A binder for this site on a DUF4625 domain-containing protein from Bacteroidaceae faces a mixed chemical problem. The target's strands and loops present positive charges and polar groups alongside valine, proline and tyrosine, so a helical minibinder of 63 residues must suit both watery and oily surroundings. All structures and binding effects here are computational estimates that only experiments could confirm.

Target sequence: MKNYILAIAVLLSGMATSCNKDAEGAVYAESEMAFSFVNSKQVMETGTENTGIVKVPVYRSSRNGEAKVQVVLDEKAVAENVLKLQTPEVTFKDGEPAAYVELNFSLANRSEKKKYVAVLTFKEGTHLSPSAKASTEITIQQK

Starting binder sequence: DYMEELLEEFKEDVHYFSVEDAKDRLKIYMEQIKNYASPDEKELAEKIIEELKEAFEEFAASQ

The binder's first helix runs past target Asn39 to Val43 and Lys133, while its second faces Val38, Tyr59, Arg63 and Pro97. Each design is compared with the working design, the best one so far.

On the second helix, Asp24Val/Ile33Val is predicted to strengthen binding. Asp24 forms a salt bridge with target Arg63 and rests against Pro97; valine gives up the bridge but keeps the proline contact, which may suit a nonpolar side chain better. Position 33 has no lasting target contact either way. The swaps' separate effects are unknown, and both enter the working design.

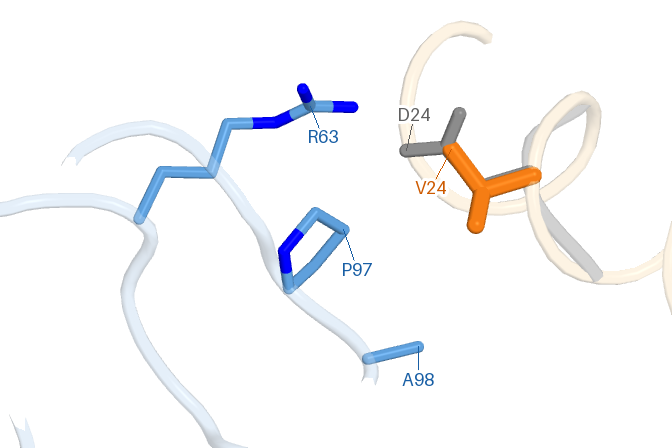
Asp24Val near target Arg63, Pro97 and Ala98, with the old binder overlaid on the new pose, the old side chain gray, the new one orange and target residues blue. Dashes in these pictures mark polar contacts in a single prediction; some don't hold up in repeat predictions, and the text doesn't count them.

The Tyr29Asn/Ser38Asn variant shows reduced binding in the model. Tyr29 lies against target Val38 and hydrogen-bonds to its backbone, whereas asparagine bonds to Asn39. In the binder's loop, Ser38 loses its hydrogen bond to target Lys143, and its replacement only grazes Glu45. Either change could be responsible, and neither is kept.

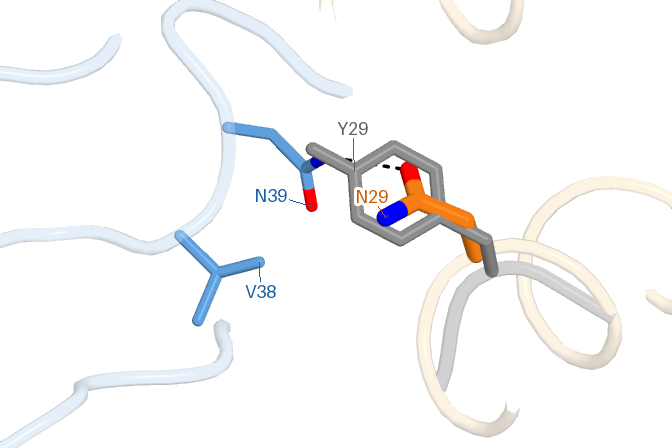
Tyr29Asn beside target Val38 and Asn39.

If the binder takes on Gln32Asn/Tyr36Ala, its engagement with the target is expected to be impaired. The shorter amide at 32 still bonds to target Asn39, but alanine at 36 reaches only Val43, where tyrosine also covers Glu45. The pose shifts and binder Glu9 loses Asn39, suggesting that these longer side chains help seat the helices. The pair is discarded.

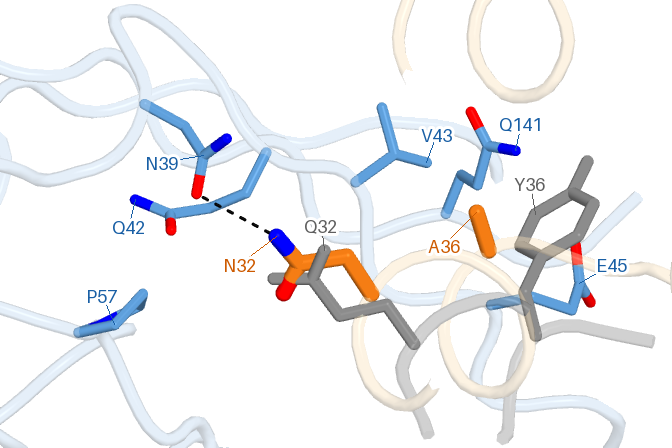
Gln32Asn and Tyr36Ala with target Asn39, Val43, Glu45 and nearby residues.

On the first helix, Glu5Lys/Tyr16Phe is predicted to weaken binding greatly, so the working design stands. Lysine at 5 abolishes the salt bridge to target Lys41, while phenylalanine at 16 fits more closely against Ser131 than tyrosine does. The charge reversal is the likelier cause, although it is not tested alone.

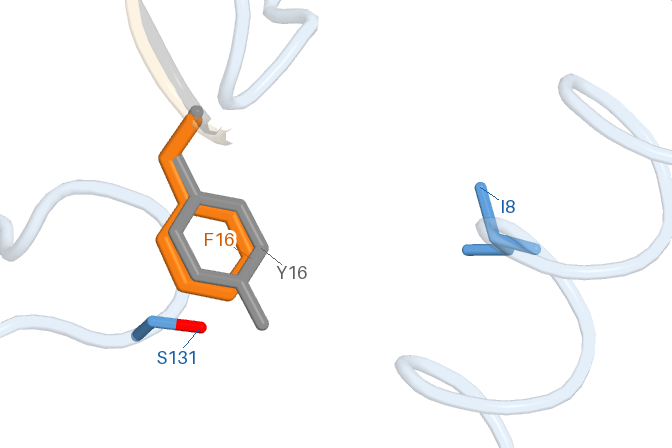
Tyr16Phe with target Ser131 and Ile8.

The Tyr2Trp/Tyr29Trp variant shows sharply reduced computed binding and is dropped. Trp2 still touches target Val43 but loses tyrosine's contact with Gln42 and its hydrogen bond to the Val43 backbone. Trp29 likewise stays against Val38 without the backbone bond. The bulkier rings may fit poorly, since binder Tyr36 also leaves Val43.

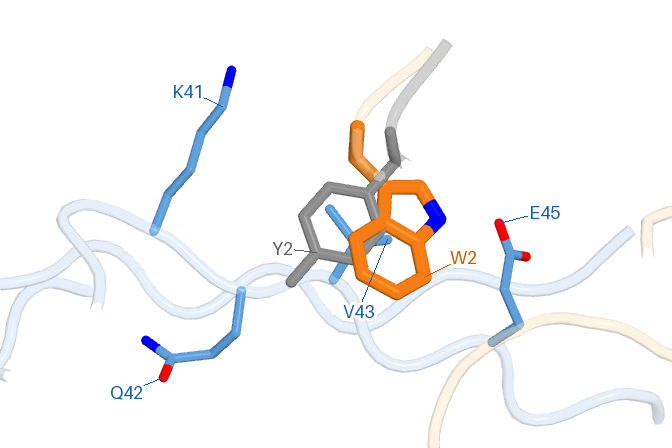
Tyr2Trp beside target Lys41, Gln42, Val43 and Glu45.

If the binder takes on Val24Ser, its predicted engagement is impaired. Serine hydrogen-bonds to target Arg63 and touches Tyr59, but Pro97 is left behind, and binder Phe17 loses its contact with Tyr59. This single swap suggests that nonpolar contact with the proline is worth more here than a new polar bond. Valine stays.

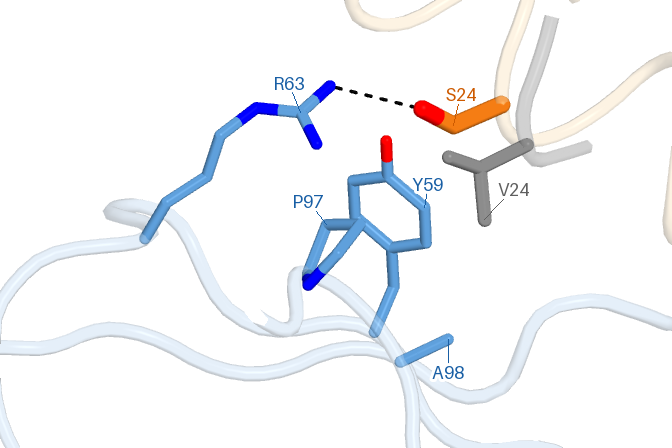
Val24Ser among target Tyr59, Arg63, Pro97 and Ala98.

In the first helix, Leu6Phe is predicted to weaken binding severely. Leucine only brushes target Asn39, and with phenylalanine the complex can no longer be modelled with confidence. The ring might crowd the interface or the binder's own core, but the contacts cannot tell us. Leucine is retained.

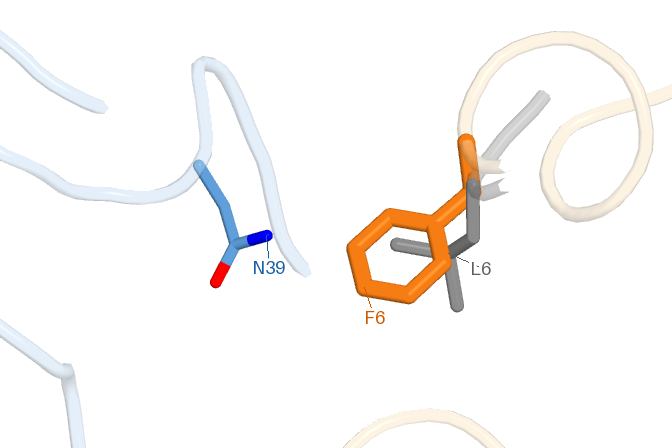
Leu6Phe near target Asn39.

The Glu9Lys variant shows greatly reduced binding in the model and is rejected. Glu9 hydrogen-bonds to target Asn39 and Ser40 and lies against Lys133. Lysine loses those bonds and brings a positive charge close to Lys133, whose salt bridge with binder Asp13 also disappears. Repulsion is a plausible explanation.

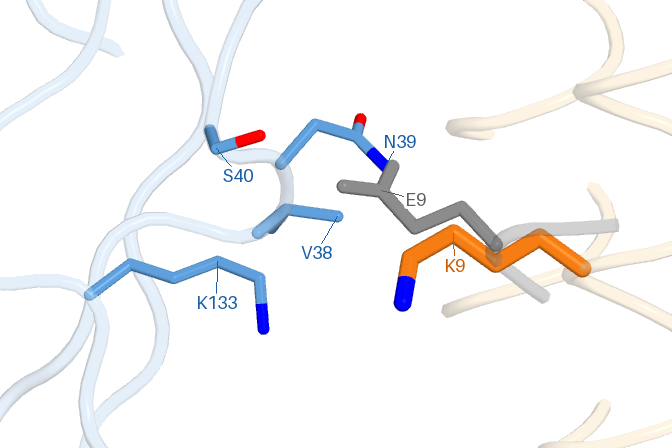
Glu9Lys facing target Val38, Asn39, Ser40 and Lys133.

If the binder takes on Phe17Tyr/Ser18Pro, in the loop between the helices, its engagement is expected to be enhanced. Either ring at 17 rests on target Tyr59, and proline adds a light touch there that serine lacks. The contacts change too little to explain the gain, though proline may steady the loop by restricting its backbone. Both swaps join the working design.

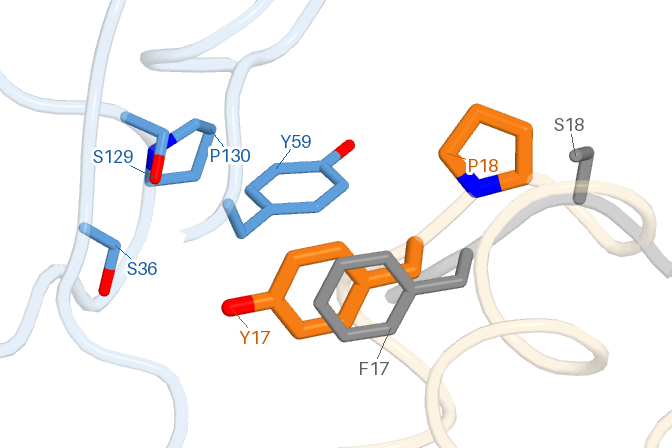
Phe17Tyr and Ser18Pro with target Ser36, Tyr59, Ser129 and Pro130.

On the second helix, Arg25Ile is predicted to strengthen binding. Arginine scarcely meets target Val38, while isoleucine settles against it, and a branched hydrocarbon is a natural partner for valine. Binder Tyr16 also gains contact with target Pro130, and binder Asp21 with Pro97, suggesting a closer fit overall. Ile25 is carried forward.

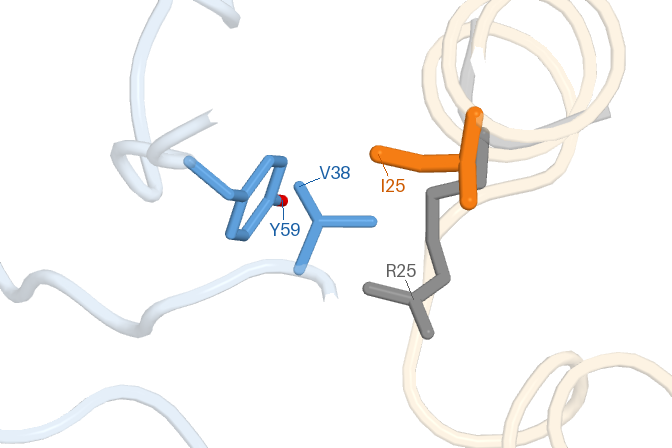
Arg25Ile beside target Val38 and Tyr59.

The Tyr16Ile/Asp21Tyr variant shows reduced computed binding and is set aside. Ile16 loses contact with target Pro130 and Ser131. Tyr21 spreads over Tyr59, Ser61 to Arg63 and Pro97 and bonds to the Arg63 backbone, but forfeits aspartate's salt bridge to Arg63 and hydrogen bond to Tyr59. Binder Glu20 loses Arg63 as well. Broader contact may not make up for lost charge pairing.

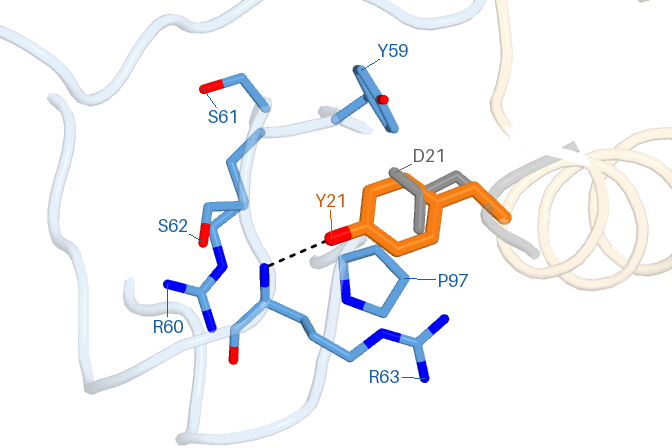
Asp21Tyr with target Tyr59 through Arg63 and Pro97.

If the binder takes on Tyr2Phe/Asp13Arg, its engagement is expected to be roughly preserved. Phenylalanine lacks the hydrogen bond to target Val43 but lies along Lys41, Gln42 and Val43. Arg13 trades the salt bridge to Lys133 for a close like charge, perhaps offset by new hydrogen bonds to target Ser36 and the Ser131 backbone. With no clear gain, the working design is unchanged.

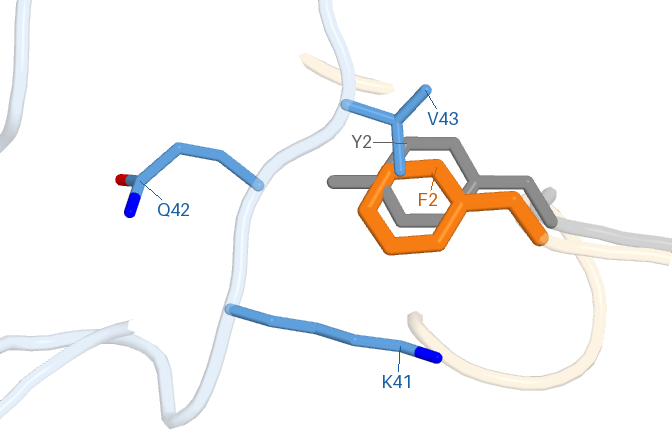
Tyr2Phe along target Lys41, Gln42 and Val43.

With one swap on each helix, Glu9Asp/Ile25Val is predicted to leave binding about as it is, and is not adopted. Aspartate loses the bonds to target Asn39 and Ser40, and valine only just reaches Val38. The contacts do not explain this tolerance. Both swaps preserve chemical character, however, so charge at 9 may matter more than its particular hydrogen bonds.

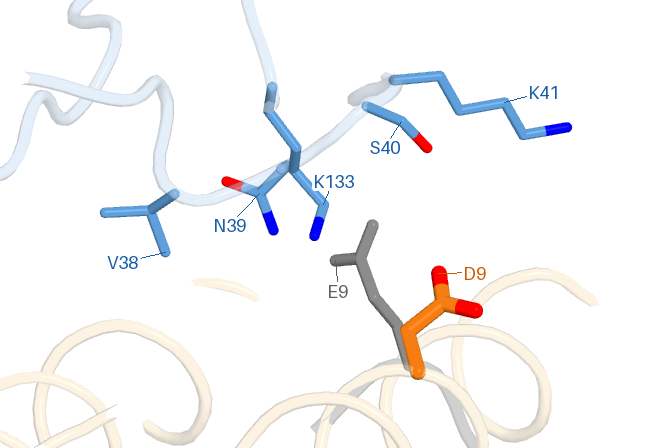
Glu9Asp near target Val38 through Lys41 and Lys133.

The Tyr17Trp/Tyr29Asp variant shows much reduced binding in the model and is discarded. Trp17 leaves target Tyr59 and only grazes Cys19, while Asp29 exchanges Val38 for a hydrogen bond to Asn39. The pose shifts, possibly because two aromatic contacts vanish together, but the blame cannot be divided.

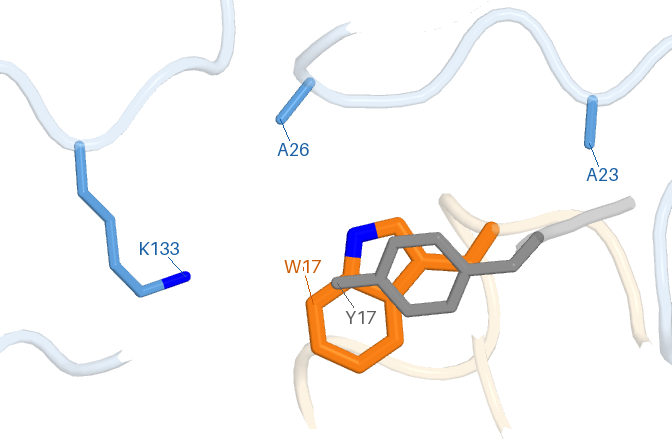
Tyr17Trp with target Ala23, Ala26 and Lys133, with the old binder overlaid on the new pose.

If the binder takes on Pro18His/Val24Trp, its predicted engagement is largely preserved. Histidine, like proline, makes only light contact around target Tyr59. Tryptophan keeps Pro97 and extends to Glu96, consistent with position 24 favoring nonpolar contact while allowing a range of sizes. Pro18 and Val24 remain.

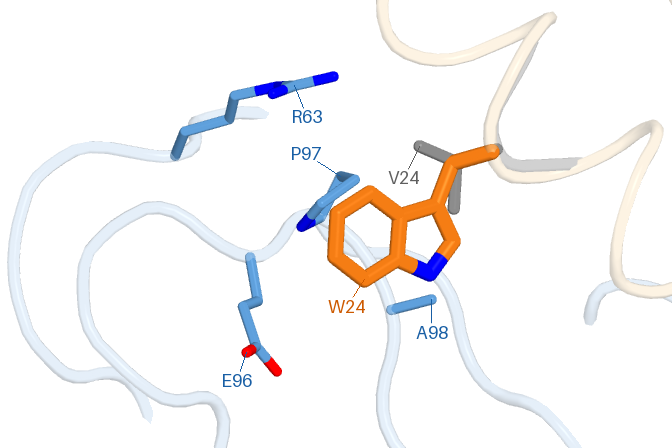
Pro18His/Val24Trp, showing position 24 with target Arg63, Glu96, Pro97 and Ala98.

Late in the first helix, Tyr16Asn is predicted to leave binding essentially unchanged. Tyrosine lies against target Pro130 and Ser131, whereas asparagine just brushes Ser131. The ring therefore seems to contribute little, which points toward the partner swaps in the earlier designs that altered position 16. The working design keeps tyrosine.

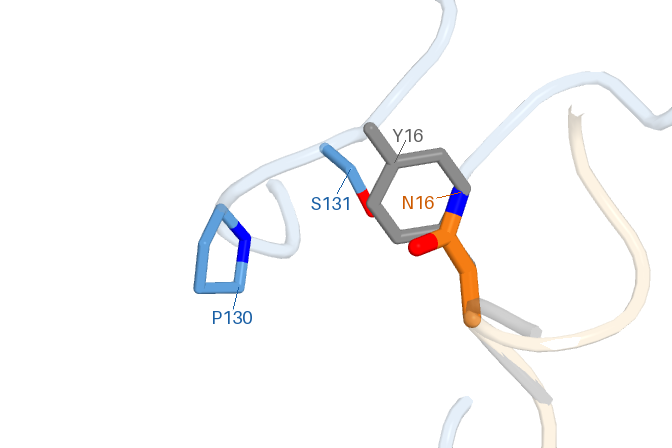
Tyr16Asn beside target Pro130 and Ser131.

The Tyr16Asn/Tyr29Ser variant shows about the same computed binding as the working design and does not replace it. Asn16 behaves as before, Ser29 makes no lasting contact, and binder Ile28 also loses target Val38. Tyr29 thus appears dispensable here, so its removal alone is a doubtful explanation for the earlier losses, which may reflect the particular replacements or their partner swaps.

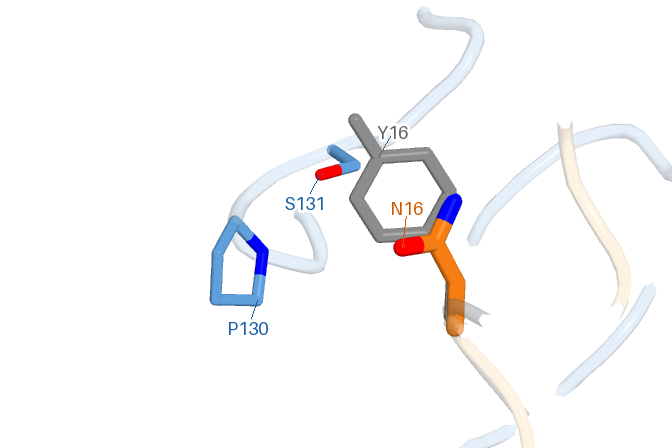
Tyr16Asn/Tyr29Ser, showing position 16 with target Pro130 and Ser131.

The best design overall carries Phe17Tyr/Ser18Pro/Asp24Val/Arg25Ile/Ile33Val. It is predicted to bind far better than the start, and its interface is modelled with confidence.

Final binder sequence: DYMEELLEEFKEDVHYYPVEDAKVILKIYMEQVKNYASPDEKELAEKIIEELKEAFEEFAASQ

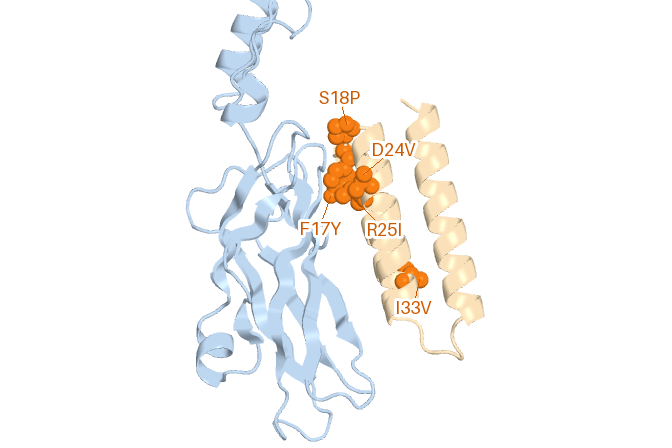
The final complex, with the target pale blue, the binder pale orange and the side chains that differ from the start as orange spheres.

The predictions favor nonpolar side chains at binder positions 24 and 25, against target Pro97 and Val38, with Ile28 alongside and the Tyr17 and Pro18 loop next to target Tyr59. They favor an acid at binder position 9 and, on evidence from paired swaps, at 5 and 21, facing target Lys41 and Arg63. Near target Asn39 to Glu45, they support keeping binder Gln32 and Tyr36, with tyrosine or phenylalanine at 2. Positions 13, 16, 18 and 29 tolerate some substitutions. The clearest things to avoid are lysine at 9, phenylalanine at 6 and serine at 24, while lysine at 5, tyrosine at 21, tryptophan at 2, 17 or 29, and asparagine or aspartate at 29 are suspect from the pairs in which they appear.